The target was a phage tail assembly protein from Pseudomonadota: MTDKTPIAAAVSDALDPNTVTLDYPIQRGDQVINTVKLRKPNAGELRGIKLVDLLQMDVSAVAALLPRITEPTLTAADVNRLDPADLVAIGTLTAGFFLPKAQREFLTA

The starting binder was a nanobody, numbered sequentially along its chain: QVQLVESGGGLVQAGGSLRLSCAASGYTSSIINMGWFRQAPGKEREGVAAMNWGSGSTLYADSVKGRFTISRDKGKNTVYLQMDSLKPEDTATYYCAAKVPSGRYSYTEQWGQGTQVTVSS

Backbone model:
């Protein structure tokens, strides 16, 4: 099996709380995506997307949002091919962007 | 919560080798990633090597590729940094760090206290 070149990532990204390490990396030609950084969307980036659908991890809503907020940029096709475990990890972090900080910590119980 | 304890640092001559260990305790089943970082006096802390705890995938800084190897012992919840062909530039305090959950929707970092590595000419 030929080793694929990872898309460049800094070692510091491994600790970044807004980065998801994929259990099943995305193959993209000669490149492999092992980690995906998410940033908090602004209001414009949520246009056309119902927030309740993101909170419920609706695949269509997640697939519409992630190309707008991921690094490296995931296409809708990439999102639709994610392993379900990775989709849950990404969706969970995404849902956290819409909860107040105190509420997120309170829900750890 | 996870506690991290580094060991294995010391004084070594250029060209020599050291093996650092980082033992994790507490809720170690929650660890997402572990890594090694270093900071020399007056310089920014920089990442050295990291490992995804689930997949085993590794990342290295360009300055250490081919000389340093990150590995783990699953049974001991321990990550290692094998440092070969050491240079004076590698002199720094080396820190172990882990990415862990902070509640259901977020993550945080846990850091060890650091271990000194000094490479002399």
């Amino acid at each position: 099996m030929t080793d694929k070149t990872p898309i460049a990532a800094a070692v510091s990204d491994a600790l970044d709380p807004n980065t998801v390490t994929l259990d099943y990396p995305i193959q993209r030609g000669d490149q492999v995506i092992n980690t995906v950084k998410l940033r908090k969307p602004n209001a414009g980036e949520l246009r056309g997307i119902k927030l309740v659908d993101l909170l419920q991890m609706d695949v269509s809503a997640v697939a519409a949002l992630l190309p707008r907020i991921t690094e490296p940029t995931l296409t809708a096709a990439d999102v639709n091919r994610l392993d379900p475990a990775d989709l849950v990890a990404i969706g969970t972090l995404t849902a956290g962007f819409f909860l107040p900080k105190a509420q997120r910590e309170f829900l750890t119980a | 919560q996870v506690q991290l304890v580094e060991s294995g640092g010391g004084l070594v001559q250029a060209g020599g080798s050291l093996r650092l260990s980082c033992a994790a305790s507490g809720y170690t089943s929650s660890i997402i990633n572990m890594g090694w970082f270093r900071q020399a006096p007056g310089k920014e802390r920089e990442g050295v090597a990291a490992m995804n705890w689930g997949s085993g995938s590794t990342l290295y800084a360009d300055s250490v590729k081919g000389r340093f190897t990150i590995s783990r012992d699953k049974g001991k919840n321990t990550v290692y940094l094998q440092m070969d062909s050491l240079k004076p530039e590698d002199t720094a305090t080396y820190y172990c760090a882990a990415k862990v959950p902070s509640g259901r929707y977020s993550y945080t970092e846990q850091w060890g206290q650091g271990t000194q590595v000094t490479v002399s000419s």

Nothing was measured experimentally; all structures and binding effects were computational predictions.

## Variant 1

The starting nanobody, the first template for mutation, received threonine in place of Leu59, histidine in place of Gly103, lysine in place of Arg104 and serine in place of Tyr107. In silico, affinity declined relative to the template.

The first three positions had only grazed the target, whereas Tyr107 in CDR3 had rested against target Pro17 and Leu93. Serine probably left that nonpolar patch uncovered, although the variant gave no reliable structure to confirm this.

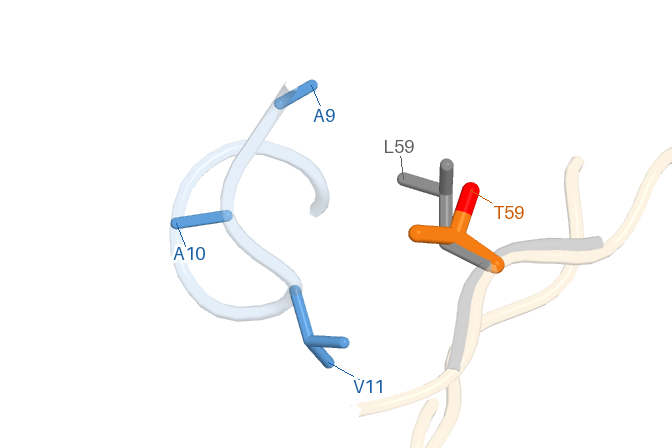
Threonine (orange) in place of Leu59 (gray), overlaid on the template's pose, with target Ala9, Ala10 and Val11 (blue). These views use one predicted model apiece and draw its polar contacts as dashes; the description keeps to bonds found in a majority of the models.

## Variant 2

Glycine in place of binder Arg104, with methionine in place of Tyr105, was a predicted setback.

The arginine had been peripheral, but the tyrosine had lain across target Thr92, Ala95, Gly96, Leu99 and Arg104. The new contacts were uncertain. Flexible methionine may have covered this largely helical surface less well than a flat ring, and glycine may have loosened the loop.

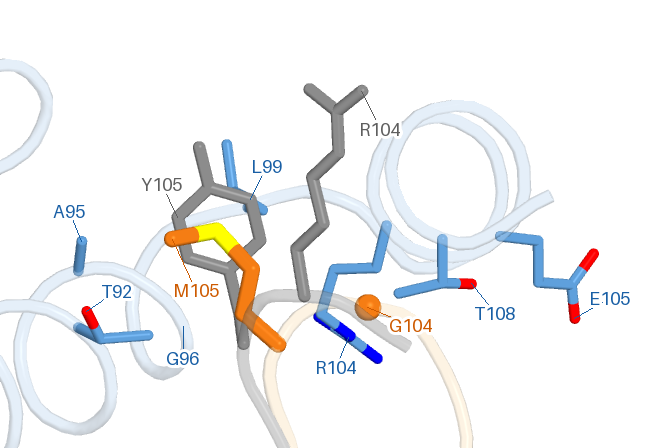
Methionine and glycine in place of binder Tyr105 and Arg104, with target Thr92, Ala95, Gly96, Leu99 and Arg104.

## Variant 3

Calculations indicated that valine in place of Ala97 and serine in place of binder Arg104 disfavored complex formation.

Ala97 had touched target Leu15, where a branched side chain may have been too bulky. No dependable model emerged, and loss of the arginine could equally have been responsible.

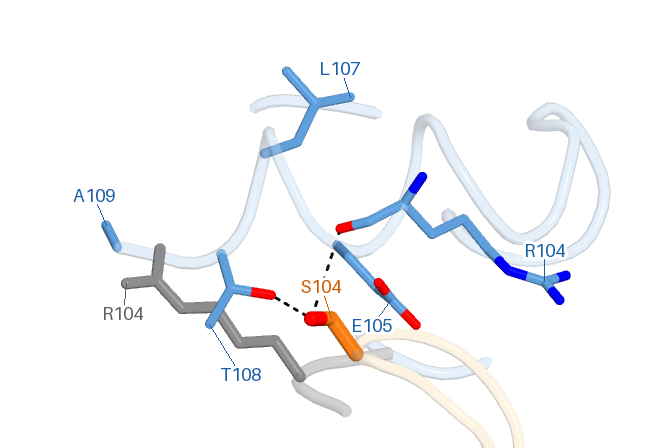
Serine in place of binder Arg104, with target Arg104, Leu107 and Thr108.

## Variant 4

When the template received valine in place of Ala98 and arginine in place of Ser106, predicted binding improved.

Position 98 only brushed target Leu15, before and after. Ser106 had scarcely reached target Arg104, but the longer arginine hydrogen-bonded to target Asn18 and lay against Leu93 and Gly96. Its polar tip and aliphatic stem suited this mixed surface, making it the likelier contributor. Both mutations were carried forward.

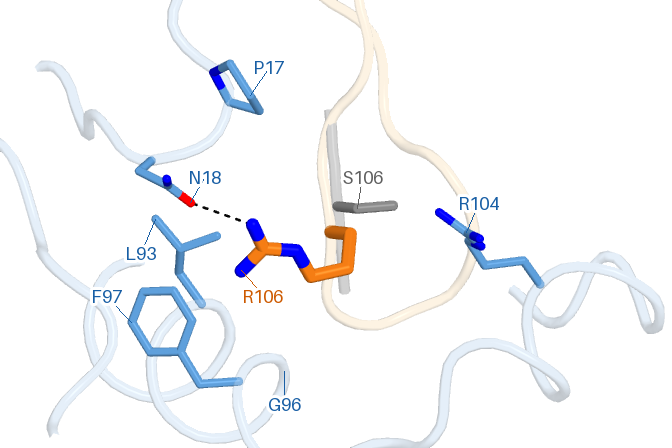
Arginine in place of Ser106, with target Asn18, Leu93 and Gly96.

## Variant 5

This variant combined serine in place of Ala97, asparagine in place of binder Arg104, histidine in place of Arg106 and threonine in place of Tyr107. The prediction: a far worse binder.

It could not be placed confidently on the target. Shorter side chains at 106 and 107 plausibly gave up the hydrogen bond to target Asn18 and the packing around Pro17 and Leu93, but no single mutation could be blamed.

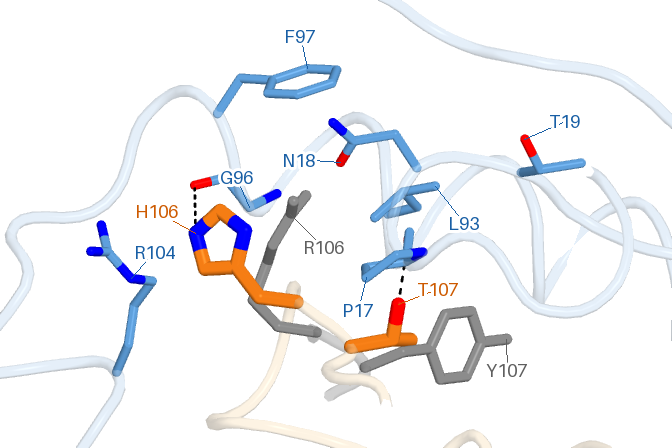
Histidine and threonine in place of Arg106 and Tyr107, with target Pro17, Asn18 and Leu93.

## Variant 6

With aspartate in place of Gly103, the modelled nanobody engaged the target better than the template did.

Glycine had merely skimmed target Thr108. Aspartate packed against target Thr108 and Arg104, forming a salt bridge with the latter, so charge pairing probably drove the gain. Elsewhere, binder Lys99 gained a hydrogen bond to target Thr19, while binder Arg104 and Tyr105 settled against target Thr108 and Arg104, respectively. This variant became the template.

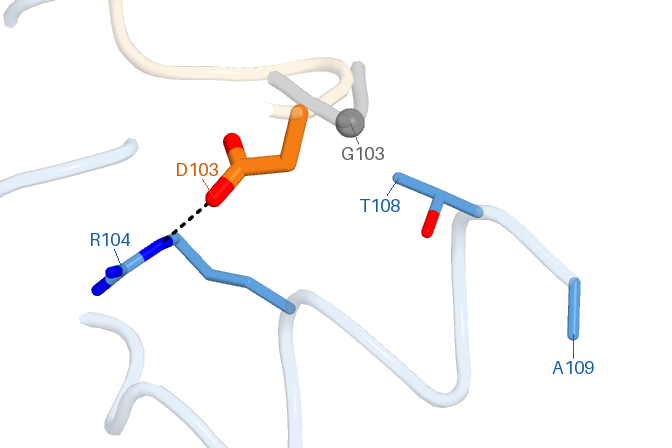
Aspartate in place of Gly103, with target Arg104 and Thr108.

## Variant 7

In silico, the variant with leucine in place of Arg106 lost affinity relative to the template.

Leucine still met target Gly96 and Arg104, but lacked arginine's hydrogen bond to Asn18 and its packing with Leu93 and Phe97. Binder Lys99 also lost a hydrogen bond to target Thr19, and Tyr107 left target Leu93. A new contact between binder Asp62 and target Ile7 did not compensate. Nonpolar bulk alone seemed insufficient at 106.

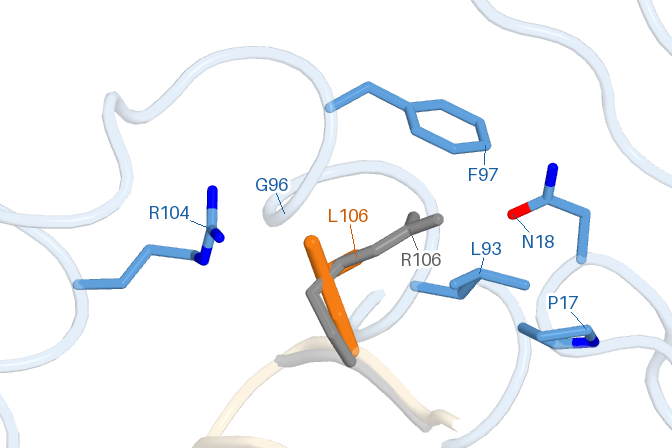
Leucine in place of Arg106, with target Asn18, Leu93, Gly96, Phe97 and Arg104.

## Variant 8

Phenylalanine in place of Ala50, methionine in place of Ser102, tryptophan in place of Tyr107 and leucine in place of Glu109 were together a predicted improvement.

Where alanine had hardly reached, Phe50 covered target Val11, Ala14 and Leu15. Trp107 kept target Pro17 and Leu93 and added Val20. Leu109 rested on target Leu15 and Pro17, replacing a charged group that had made little contact. Met102 just reached target Arg104, whereas serine had had no steady partner.

Binder Lys99 took over from Asn33 in hydrogen-bonding to the backbone of target Ala14 but lost a bond to Thr19, and binder Arg106 stopped packing against target Leu93. Greater burial of nonpolar surface probably outweighed these losses, though no mutation was tested alone. All four entered the template.

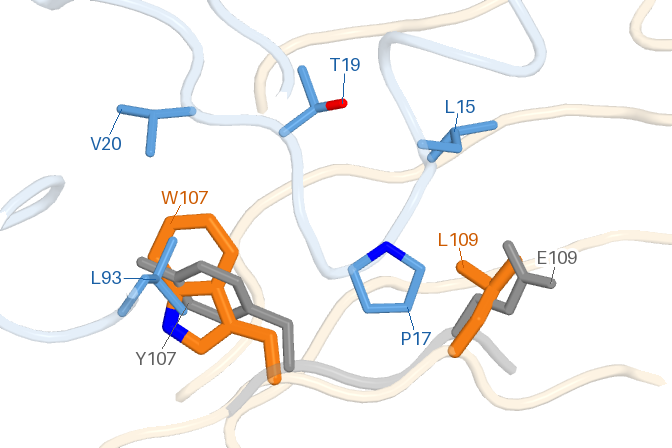
Tryptophan and leucine in place of Tyr107 and Glu109, with target Leu15, Pro17, Val20 and Leu93.

## Variant 9

The binder received aspartate in place of Met102, glutamine in place of Tyr105, asparagine in place of Arg106 and methionine in place of Leu109. Calculations indicated that the combination strongly disfavored complex formation.

Its bound geometry was unresolved. Tyr105 and Arg106 had together covered much of the target between Thr92 and Leu99, and smaller amides probably could not replace them, though the other mutations may have contributed.

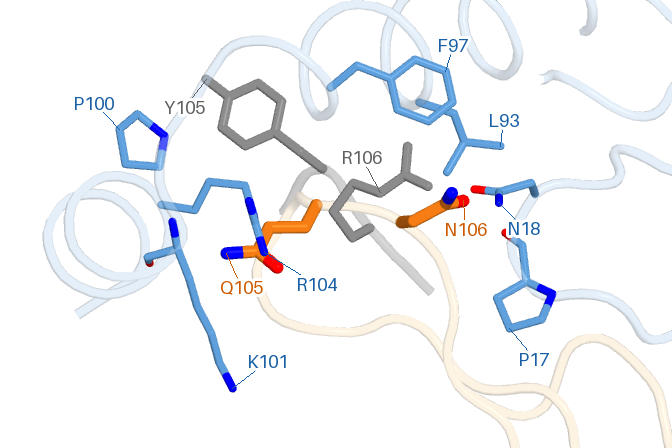
Glutamine and asparagine in place of Tyr105 and Arg106, overlaid on the template's pose, with target Asn18, Leu93, Phe97 and Arg104.

## Variant 10

When phenylalanine was introduced in place of Leu59 and histidine in place of Lys99, predicted binding declined sharply.

Lys99 had packed against target Leu15 while hydrogen-bonding to the backbone of Ala14, Asp16 and Thr19. Shorter, mostly neutral histidine was unlikely to reproduce that network, and phenylalanine may have disturbed the fit of position 59 against target Val11. No trustworthy structure distinguished these explanations.

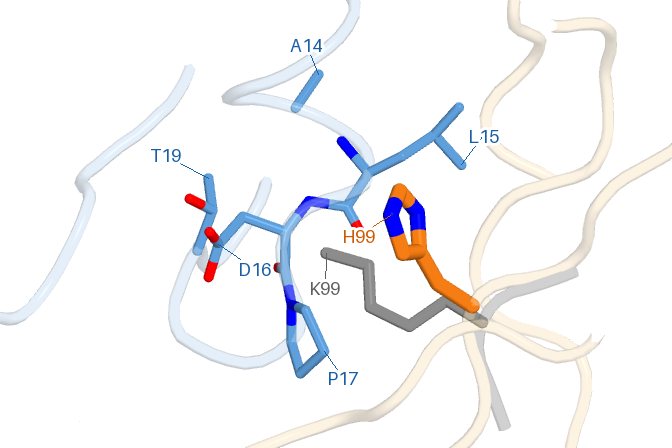
Histidine in place of Lys99, overlaid on the template's pose, with target Ala14, Leu15, Asp16 and Thr19.

## Variant 11

Glycine in place of Asp103 and proline in place of binder Arg104 gave, by prediction, a much poorer binder.

Glycine removed the charge that had paired with target Arg104. The binder's arginine had hydrogen-bonded to the backbone of target Leu107 and leaned on Thr108; proline could donate no such bond and may have distorted the loop. The resulting arrangement remained uncertain.

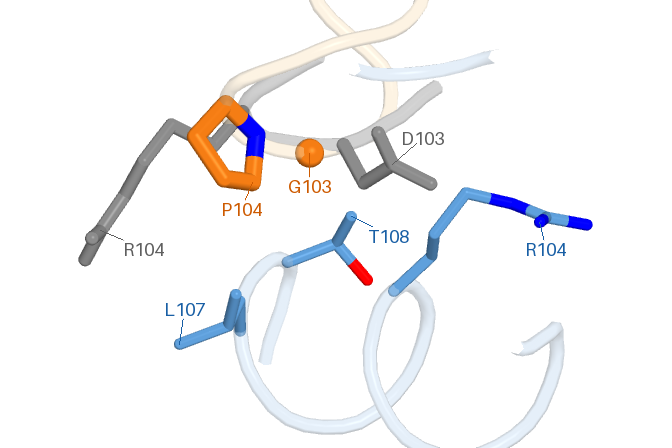
Glycine and proline in place of binder Asp103 and Arg104, with target Arg104, Leu107 and Thr108.

## Variant 12

With glycine in place of Phe50, methionine in place of Leu59, proline in place of Met102 and asparagine in place of Arg106, the target was predicted to be engaged far less well than by the template.

No convincing complex was obtained. The variant lacked both the ring that had covered target Val11, Ala14 and Leu15 and the arginine that had reached target Asn18, so separate parts of the interface may have weakened together.

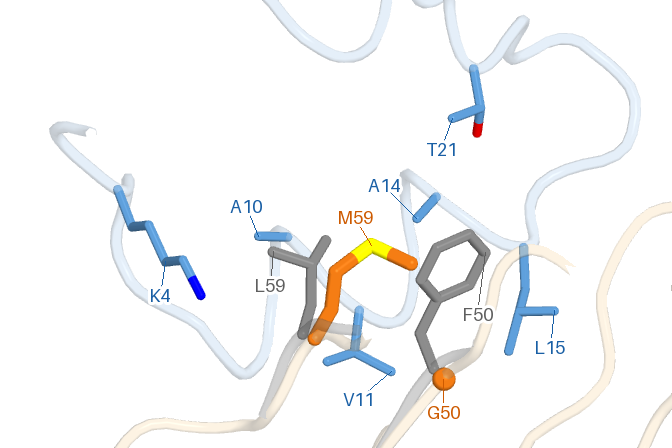
Glycine and methionine in place of Phe50 and Leu59, overlaid on the template's pose, with target Val11, Ala14 and Leu15.

## Variant 13

With tyrosine in place of Gly35 and isoleucine in place of Leu109, affinity in silico fell far below the template's.

Gly35 had sat just within reach of target Leu15, and Leu109 had packed against both Leu15 and Pro17. A large ring may have crowded this region, or isoleucine's different branching may have spoiled the fit. The modelled complex was too uncertain to tell.

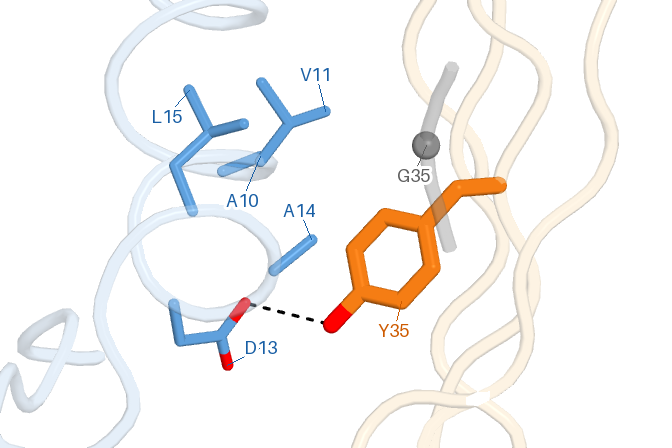
Tyrosine in place of Gly35, with target Val11, Ala14 and Leu15.

## Variant 14

Arginine in place of Lys99 was predicted to be a major setback.

The positive charge was preserved, yet no well-defined binding mode remained. Lysine's compact ammonium group presumably fitted among the backbone carbonyls of target Ala14, Asp16 and Thr19 in a way that a broad, planar guanidinium could not. The earlier histidine variant was consistent with this geometric requirement.

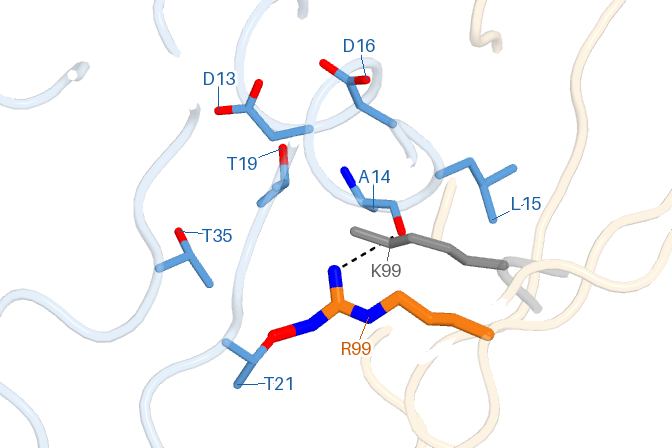
Arginine in place of Lys99, with target Ala14, Leu15, Asp16 and Thr19.

## Variant 15

Calculations indicated that threonine in place of Leu59, this time alone, strongly disfavored complex formation.

Leucine had rested against target Val11, a nonpolar partner probably less suited to short, polar threonine. The new contacts could not be established, and that modest interaction did not fully explain so large an effect.

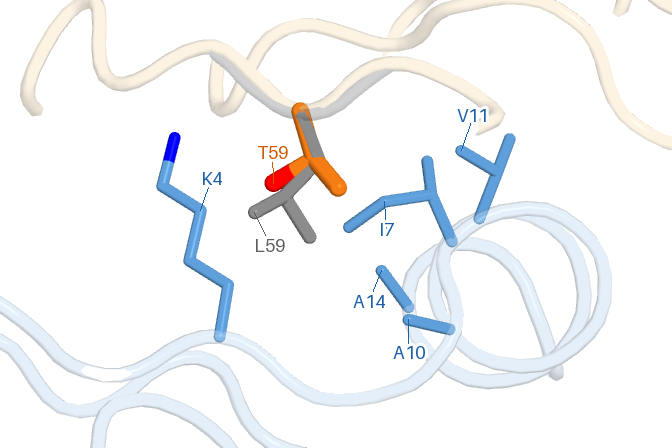
Threonine in place of Leu59, overlaid on the template's pose, with target Ile7, Ala10 and Val11.

## Variant 16

When phenylalanine was introduced in place of Tyr105, predicted binding held about steady.

The ring stayed against target Ala95, Gly96, Leu99 and Arg104, exchanging Thr92 for Leu107. The hydroxyl therefore appeared dispensable, while the earlier methionine and glutamine variants suggested, without isolating the effect, that the ring mattered. The template kept its tyrosine.

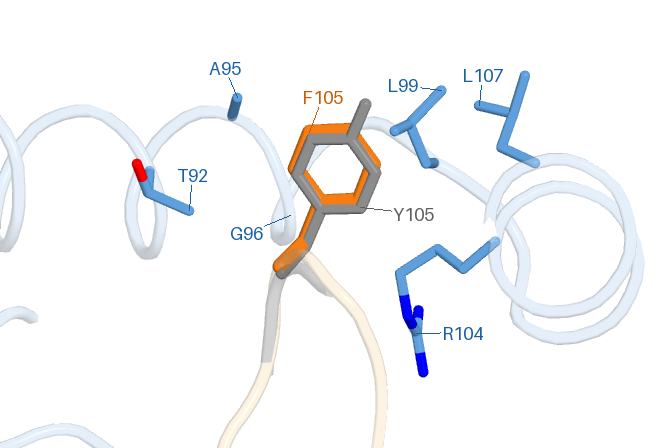
Phenylalanine in place of Tyr105, with target Thr92, Ala95, Gly96, Leu99, Arg104 and Leu107.

## Variant 17

Asparagine in place of Asp103 made a far weaker binder in the calculations.

The amide still packed against target Arg104 and hydrogen-bonded to its backbone, but the salt bridge was gone. Binder Arg104 also lost its packing with target Thr108, as did Tyr105 with target Arg104. Because asparagine and aspartate are nearly identical in shape, the result pointed to the negative charge. Aspartate was retained.

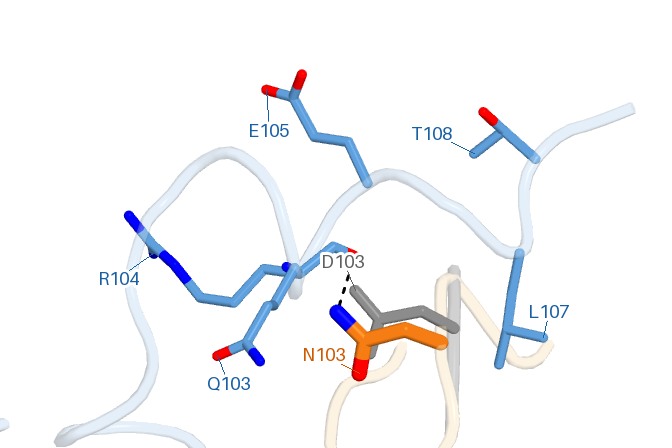
Asparagine in place of Asp103, with target Arg104, Leu107 and Thr108.

## The final design

The best design was variant 8, which carried Phe50, Val98, Met102, Asp103, Arg106, Trp107 and Leu109: QVQLVESGGGLVQAGGSLRLSCAASGYTSSIINMGWFRQAPGKEREGVAFMNWGSGSTLYADSVKGRFTISRDKGKNTVYLQMDSLKPEDTATYYCAVKVPMDRYRWTLQWGQGTQVTVSS

It was predicted to bind far better than the starting nanobody, and its interface was modelled with moderate confidence.

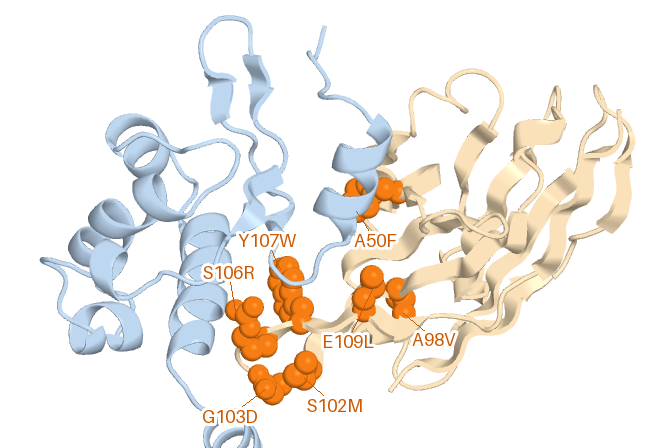
The final complex, with the target pale blue, the binder pale orange and side chains differing from the start as orange spheres.

The predictions favored nonpolar cover for the target's N-terminal helix and the residues following it. Binder Phe37, Phe50, Leu59 and Leu109 lined the stretch from target Val11 to Pro17, and Trp107 bridged target Pro17, Val20 and Leu93. Of these, only Leu59 was tested alone. At binder position 105, either tyrosine or phenylalanine served to cover the target surface around Ala95 and Gly96.

They also favored specific polar partners: lysine at binder position 99 for the target backbone at Ala14, Asp16 and Thr19, aspartate at 103 for target Arg104, and arginine at 106 for target Asn18 and the neighboring helix. The clearest changes to avoid were arginine at 99, loss of the charge at 103, leucine at 106 and threonine at 59. Combined mutations argued more tentatively against adding bulk at binder positions 35 and 97, removing the rings at 50, 105 and 107, or replacing the binder's Arg104.